# Side-chain swaps in a minibinder against a Crp/Fnr family regulator

This site on a Crp/Fnr family transcriptional regulator from Pseudomonadota posed a problem of mixed chemistry. Its helices displayed leucine, valine and methionine beside asparagine, serine and lysine, so a binder had to cover greasy surface without stranding polar groups. All structures and outcomes here were computed, and none was checked by experiment.

Target sequence: MPTDESRLLELFNELNEADRHALIRYAEFLAGRPVAGLPQPQAAAPAEPVLPETPKPIPRPESESVIKAVKRLSESYYMLDKNKLLNETSPLVTEHVMYGKAAEEVIDRLETVFEEHYQAYLERWS

Starting minibinder, 73 residues: GLPSRREVERRVLYANVAVAGVLPPGMSEEEARELAKDPAAAIRFFGPNFERVFRRDLRRALREVEEAEAAAQ

Modelled complex:
Amino acid sequence: MPTDESRLLELFNELNEADRHALIRYAEFLAGRPVAGLPQPQAAAPAEPVLPETPKPIPRPESESVIKAVKRLSESYYMLDKNKLLNETSPLVTEHVMYGKAAEEVIDRLETVFEEHYQAYLERWS
Amino acid sequence: GLPSRREVERRVLYANVAVAGVLPPGMSEEEARELAKDPAAAIRFFGPNFERVFRRDLRRALREVEEAEAAAQ
């Protein structure tokens, strides 16, 4: 049986450059060495698709909470930038929480926000 | 009555945490509710973009409450 060191070197040599870098950063974290920032997963960086992705078809229930609607829309529009969505969805949820705006009205506006971001996503492929 | 500054902060933080917490991988409602009790903890957990959004939404909400108070006089 190869030693742990021998096995590690075999795996390291099989990795591409980005994955080698990620492995070293994680090993530094485990060894207790300080890093300039938190380790970032490099092995999970997905290849950008050749064609734009389409939303998952998740039907809107007849009744749902505003938070459940955000979860549903986030699942459906999984390809969209989460940070940009946070920027525009959080104030709509705040209107519901702060001023009691009707859930159905807020959900209608949330659906519009997600659809608009999806159209912007499609334009990047045009 | 109109909410106090502390109540506005709590409501805005809850709304922001609830939205941020449903992003993949997501968190439970219980985890989100606990995180929403402490702005510093939420900011540490979600990071600087969350902090920027939270401070923006809080400023907006506080301004709206001030305007509502003025209109009620």
């Amino acid at each position: 049986m190869p030693t742990d060191e021998s096995r590690l070197l075999e795996l390291f040599n099989e990795l591409n450059e980005a994955d080698r870098h990620a492995l070293i950063r994680y090993a530094e974290f485990l060894a207790g060495r300080p890093v300039a920032g938190l380790p970032q997963p490099q092995a999970a960086a997905p290849a950008e698709p050749v064609l734009p992705e389409t939303p998952k078809p998740i039907p809107r229930p007849e009744s749902e909470s505003v938070i459940k609607a955000v979860k549903r829309l986030s699942e459906s529009y999984y390809m969209l930038d989460k940070n940009k969505l946070l920027n525009e969805t959080s104030p709509l949820v705040t209107e519901h929480v702060m001023y009691g705006k009707a859930a159905e009205e807020v959900i209608d506006r949330l659906e519009t926000v997600f659809e608009e971001h999806y159209q912007a996503y499609l334009e990047r492929w045009s | 009555g109109l909410p106090s500054r502390r109540e506005v902060e709590r409501r805005v933080l809850y709304a922001n945490v609830a939205v941020a917490g449903v992003l993949p991988p997501g968190m439970s409602e219980e985890e989100a509710r606990e995180l929403a009790k402490d702005p510093a903890a939420a900011i540490r957990f979600f990071g600087p973009n969350f902090e920027r959004v939270f401070r923006r939404d809080l400023r907006r909400a506080l301004r709206e409450v001030e305007e509502a108070e003025a209109a009620a006089q």

The binder initially met the target through helices 1 and 4. Each trial made swaps in the incumbent, the best design so far, and was compared with it. Swaps were carried forward only where stated.

## Trial 1: P24H

Binder Pro24, near the end of helix 1, rested against target Lys82. With P24H, predicted binding was far stronger, and the variant became the incumbent. His24 held no steady contact, but neighbouring Leu23 gained packing on target Leu85 and Leu86. Removing proline's backbone constraint may have let the helix end settle differently.

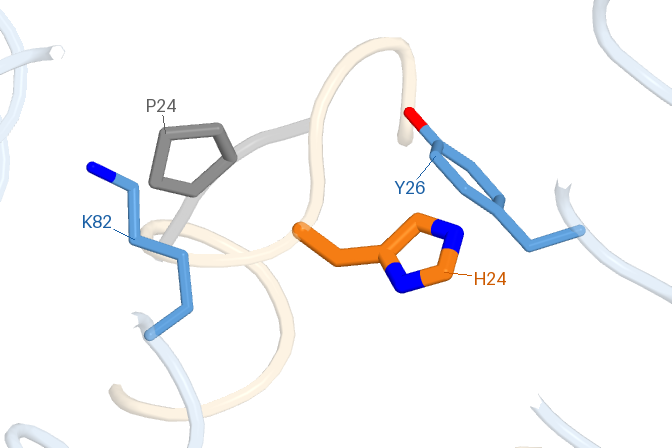
P24H, with the old side chain in gray, the new one in orange, and target Tyr26 and Lys82 in blue. Throughout, dashed lines are the polar contacts of just the one model drawn; the text counts only contacts that most of the models share.

## Trial 2: R56L

R56L removed a helix 4 arginine that hydrogen-bonded to the backbone of target Asn87. The swap was predicted to be tolerated. Leu56 found no lasting partner and binder Val53 left target Leu86, but a new hydrogen bond from binder Asp57 to target Thr94 may have compensated.

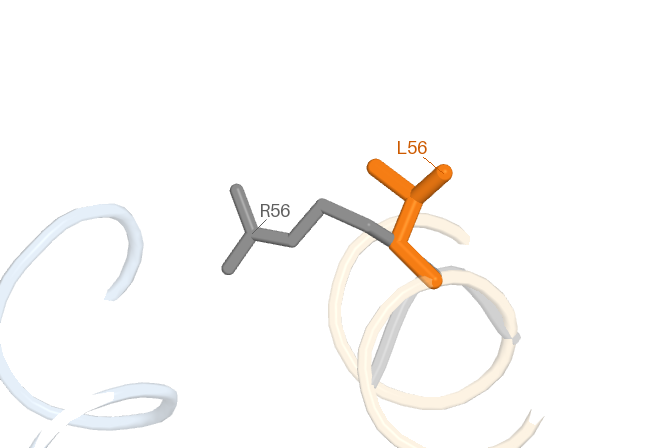
R56L, with no target residue close enough to be drawn.

## Trial 3: V8A

V8A shortened a helix 1 side chain lying against target Met98. Predicted binding was essentially unchanged. Alanine still reached Met98, while binder Leu2 and Pro3 picked up target Tyr99 and Met98, respectively, so valine's extra bulk seemed dispensable.

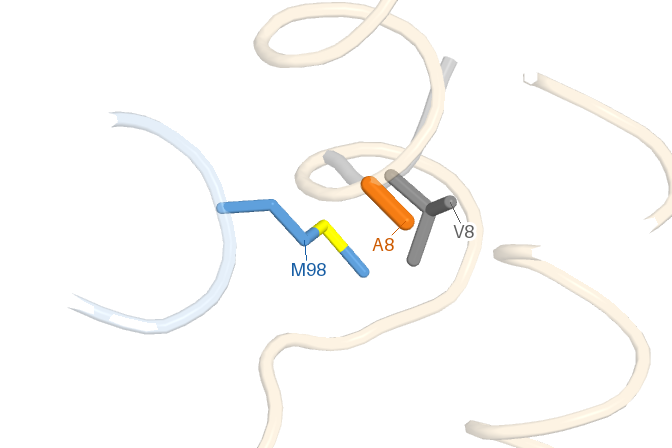
V8A beside target Met98.

## Trial 4: N16F

Binder Asn16, in helix 1, hydrogen-bonded to target Ser90. N16F was predicted to be severely damaging. The ring lay against target Leu86 and Ser90, the binder shifted, and its Ala15 lost target Val97. A bulky group unable to hydrogen-bond probably fitted this polar spot poorly.

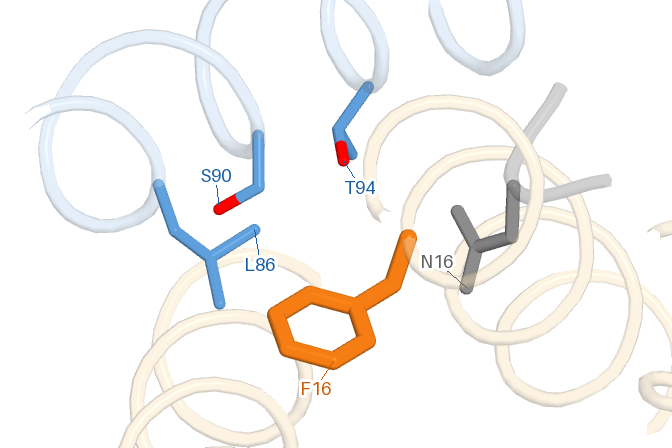
N16F with target Leu86, Ser90 and Thr94.

## Trial 5: D57W and R60Q

These helix 4 swaps replaced Asp57, hydrogen-bonded to target Ser90, and Arg60, which grazed target Tyr99. The pair was far inferior by the score. Trp57 met target Pro91, Gln60 had no stable contact, and binder Arg56 lost its bond to the target Asn87 backbone. Lost hydrogen bonds were a plausible cause, though neither swap was tested alone.

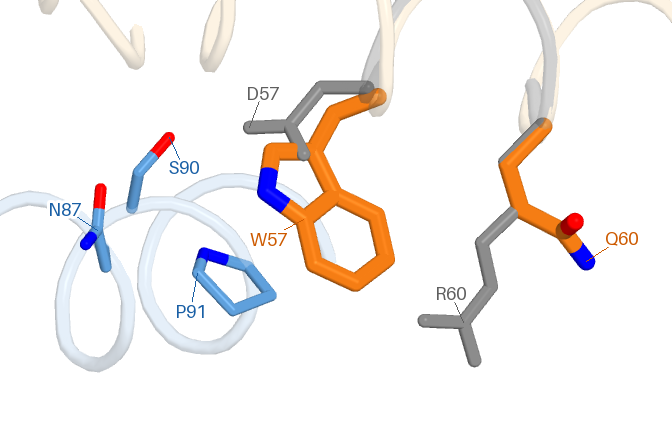
D57W and R60Q with target Asn87, Ser90 and Pro91.

## Trial 6: L23S

L23S put a small polar residue where helix 1 had covered target Lys82, Leu85 and Leu86. The variant was level with the incumbent by the score. Ser23 kept only Lys82, suggesting that the leucine packing gained in trial 1 did not by itself explain that improvement.

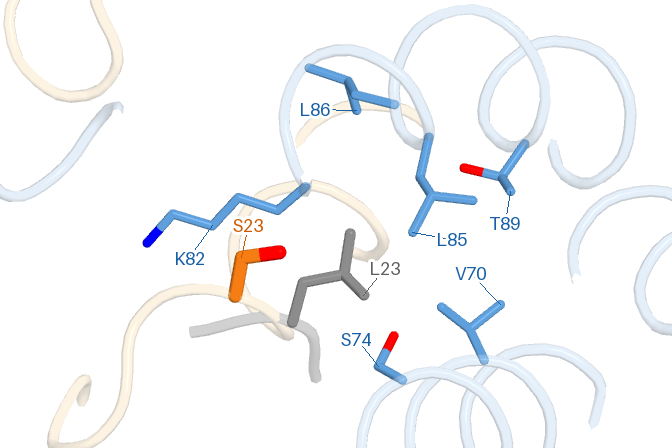
L23S among target residues including Lys82, Leu85 and Leu86.

## Trial 7: V19Y and V53M

Binder Val19 in helix 1 touched target Leu86 and Val93, while binder Val53 in helix 4 touched target Leu86 and Asn87. Together, V19Y and V53M were predicted to impair binding greatly. The binder could no longer be placed reliably. Crowding around Leu86 was a possible reason, but the blame could not be divided.

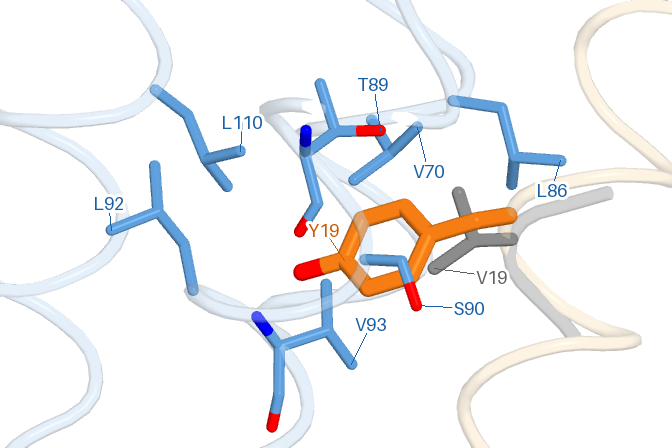
V19Y laid onto the earlier pose, near target Val70, Leu86, Thr89 and Val93.

## Trial 8: R60F

R60F replaced the helix 4 arginine that skimmed target Tyr99. Predicted binding stayed about the same. Phenylalanine touched Tyr99 just as lightly, consistent with a peripheral position where charge mattered little.

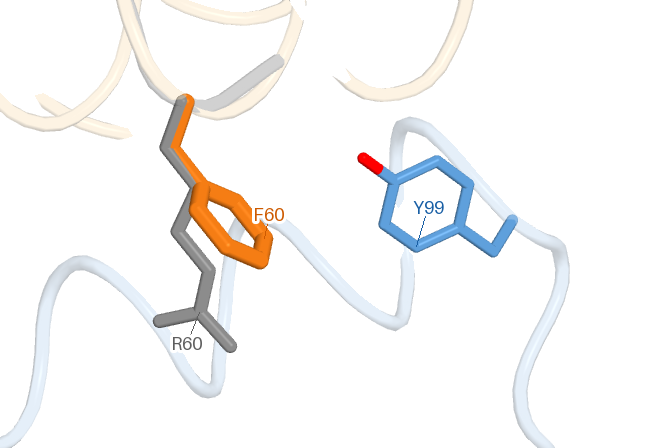
R60F beside target Tyr99.

## Trial 9: V19A

V19A trimmed the binder valine seated on target Leu86 and Val93. Predicted binding was weaker. Ala19 touched target Ser90 instead, and binder Val53 and Glu64 lost their packing on target Leu86 and Tyr99, respectively. Alanine was probably too small to fill this nonpolar space.

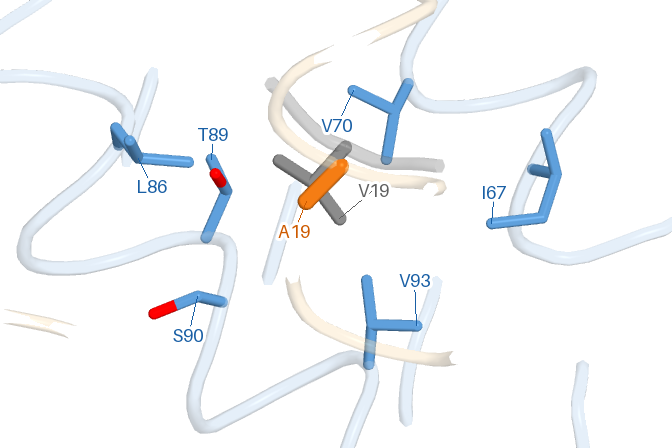
V19A among target residues including Leu86, Ser90 and Val93.

## Trial 10: A20V and P25W

In helix 1, binder Ala20 contacted target Leu86, whereas binder Pro25 had no regular partner. A20V with P25W was predicted to be tolerated. Val20 kept Leu86, and Trp25 reached target Pro39 and Gln40. Nearby binder residues added contacts as its Val53 lost target Asn87, but the extra contacts brought no evident benefit.

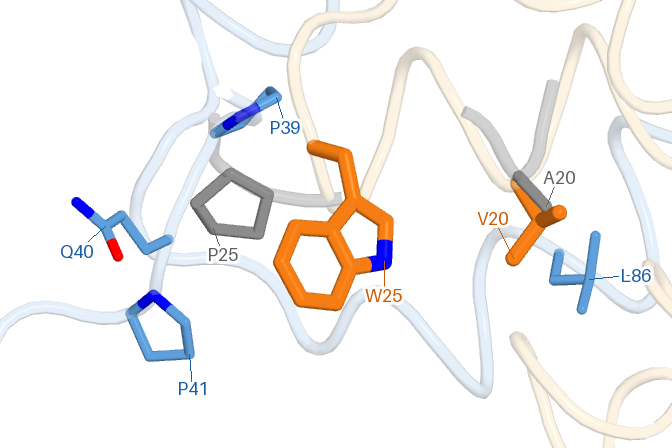
A20V and P25W with target Pro39, Gln40, Pro41 and Leu86.

## Trial 11: V12A and E64K

Binder Val12 in helix 1 leaned on target Met98, and binder Glu64 in helix 4 on target Tyr99. Combining V12A and E64K gave a design inferior by the score. Ala12 only brushed Met98, while Lys64 stayed on Tyr99. Thinner packing, the charge reversal or both could have been responsible.

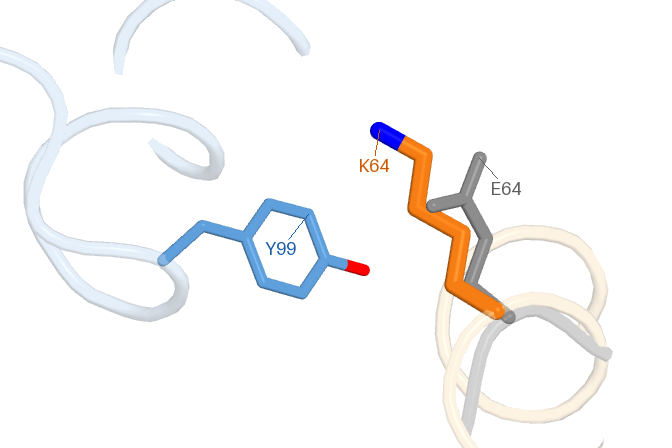
E64K beside target Tyr99.

## Trial 12: R11N and F50I

These swaps changed binder Arg11, which lay across target Val97 and Met98, and helix 4's Phe50, which touched target Leu86. Predicted binding was much weaker. Asn11 kept both partners, but Ile50 had none, and binder Ala15 lost target Val97. The lost packing may have outweighed a new salt bridge between binder Arg44 and target Asp19.

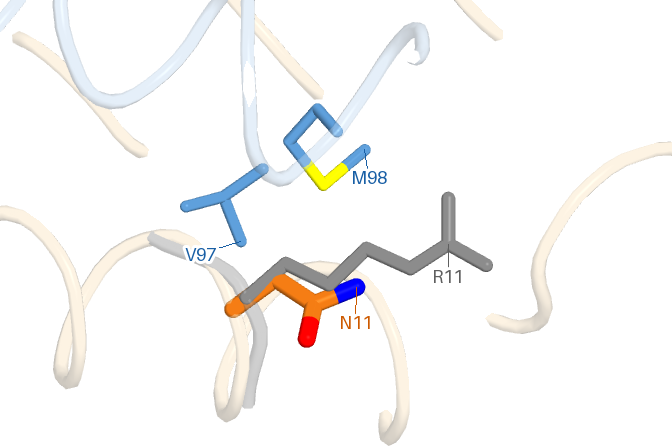
R11N with target Val97 and Met98.

## Trial 13: N49E

Binder Asn49, in helix 4, hydrogen-bonded to the backbone of target Asn83. N49E made little difference to predicted binding. Glutamate rested on Asn83 without that bond, a loss perhaps offset by a new hydrogen bond from binder Arg56 to target Asn87.

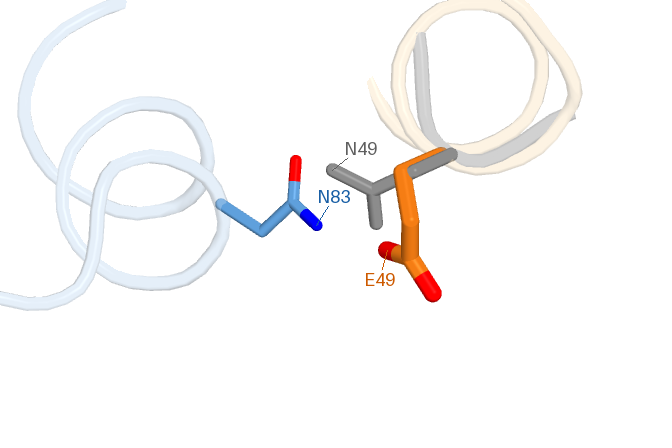
N49E beside target Asn83.

## Trial 14: V19W

V19W placed an indole ring where the binder's valine met target Leu86 and Val93. It was predicted to be highly damaging, and no dependable pose emerged. Together with the alanine and tyrosine variants, this suggested a space suited to a side chain of about valine's size.

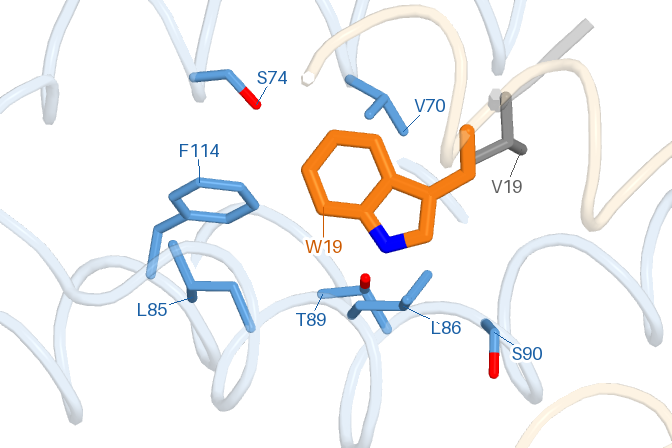
V19W among target residues including Val70, Leu86, Thr89 and Phe114.

## Trial 15: A61V

Binder Ala61, in helix 4, only just reached target Met98 and Tyr99. A61V was predicted to be advantageous and was carried forward. Val61 packed against Met98, although binder Val8 and Glu64 lost their packing on Met98 and Tyr99, respectively. The added methyl groups probably closed a gap beside the methionine.

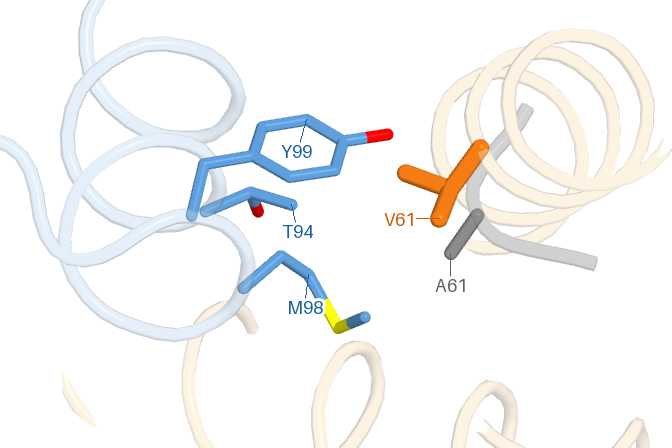
A61V with target Thr94, Met98 and Tyr99.

## Trial 16: F50I and R60H

Binder Phe50 sat on target Leu86, and binder Arg60 now skirted target Pro91, Thr94 and Glu95. By the score, F50I with R60H was far inferior. Neither new residue held a contact, and binder Ala15 again lost target Val97, despite gains further along helix 1. F50I, shared with trial 12, was the likelier cause but was never isolated.

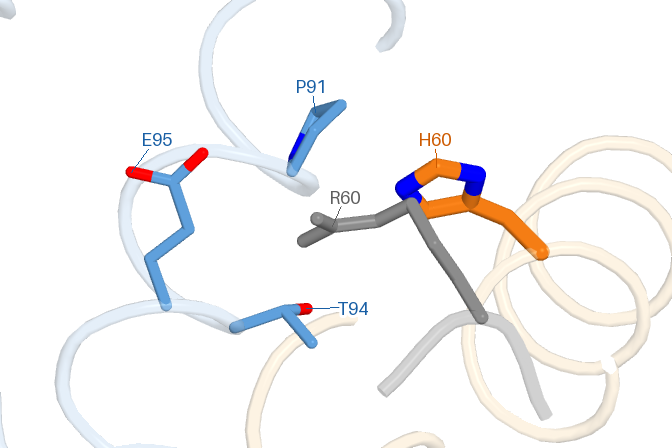
R60H with target Pro91, Thr94 and Glu95.

## Trial 17: P25Y and A32I

Neither binder Pro25 nor Ala32, in helix 2, touched the target consistently. P25Y with A32I was predicted to improve binding, and both entered the incumbent. Tyr25 lay against target Arg33, and Ile32 grazed target Ile67. Helix 1 gained packing on target Ile67, Val70 and Leu86, while binder Phe50 left Leu86. Pairing an aromatic ring with arginine may have helped, but neither swap could be credited alone.

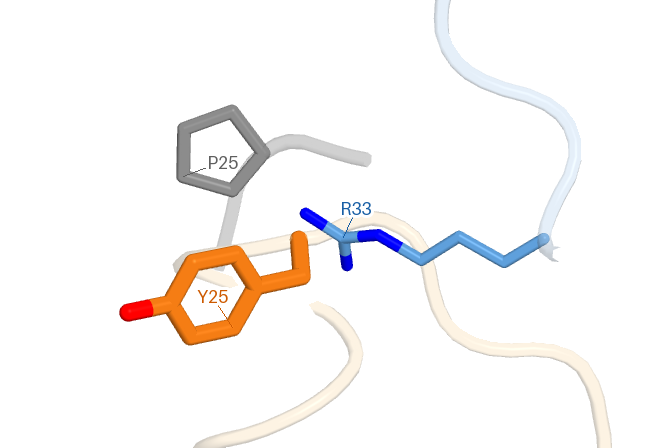
P25Y beside target Arg33.

## Trial 18: V53T

V53T exchanged a methyl for a hydroxyl on the binder valine touching target Leu86 and Asn87. Predicted binding held roughly steady. Thr53 kept Leu86 and hydrogen-bonded to Asn87, while binder Arg52 lost its own bond to Asn87, apparently an even trade.

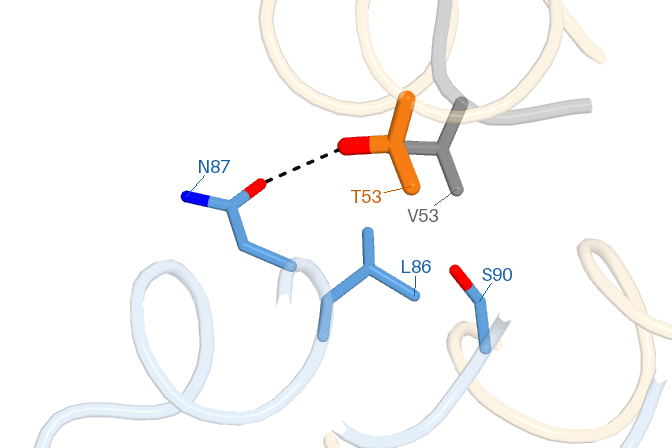
V53T with target Leu86, Asn87 and Ser90.

## Trial 19: L23M and E31R

Binder Leu23 contacted target Val70, Lys82, Leu85 and Leu86, and helix 2's Glu31 contacted target Phe29. L23M with E31R was predicted to be tolerated. Met23 kept leucine's partners, as might be expected of a similarly sized nonpolar residue, while Arg31 disengaged. Binder His24 and Met27 lost hydrogen bonds to target Asn83 and Lys71, respectively, at no apparent net cost.

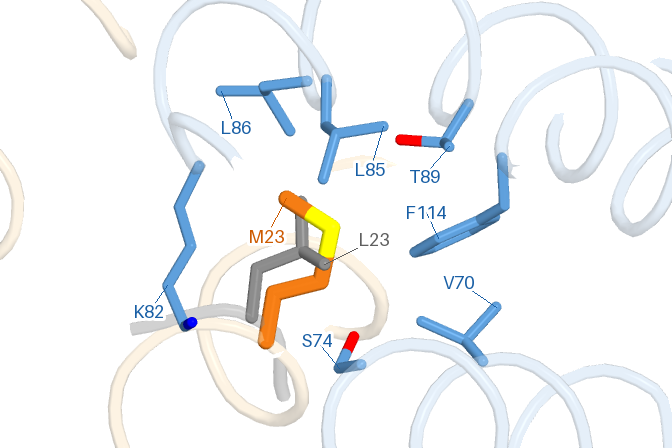
L23M among target residues including Val70, Lys82, Leu85 and Leu86.

## The final design

The best design came from trial 17 and carried P24H, P25Y, A32I and A61V. It was far superior to the start by the score, and its interface was predicted with confidence.

Final sequence: GLPSRREVERRVLYANVAVAGVLHYGMSEEEIRELAKDPAAAIRFFGPNFERVFRRDLRRVLREVEEAEAAAQ

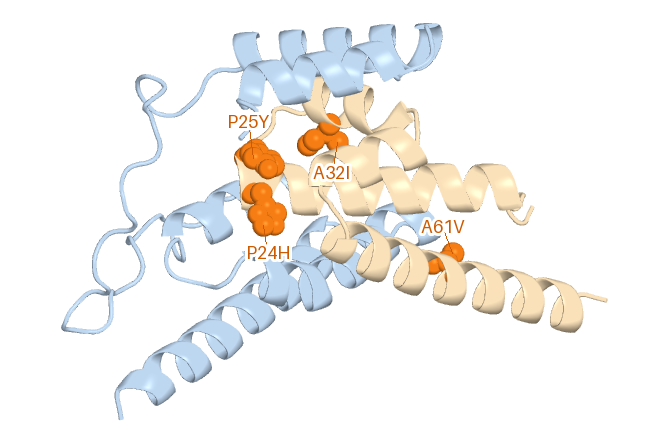
The final complex, with the target pale blue, the binder pale orange and side chains that differ from the start as orange spheres.

## What the target wanted

The predictions favored a largely nonpolar helix 1 face, with binder Ala15, Val19 and Val22 covering target Val70, Leu86, Val93 and Val97. Position 19 appeared to need a mid-sized hydrophobe. Binder Val12 and Val61 packed around target Met98, and valine outperformed alanine at 61.

Polar partners suited target Asn83, Asn87 and Ser90. The bonds from binder positions 49 and 56 were individually replaceable, whereas the results favored keeping small polar residues at 16 and 57, near Ser90. At the binder's rim, histidine was preferred to proline at 24, and Tyr25 with Ile32 was favored as a pair. Binder positions 8, 23 and 60 allowed some latitude.

The predictions argued against alanine or tryptophan at binder position 19 and phenylalanine at 16. On the less direct evidence of paired swaps, they also discouraged V19Y, D57W, F50I, and V12A combined with E64K.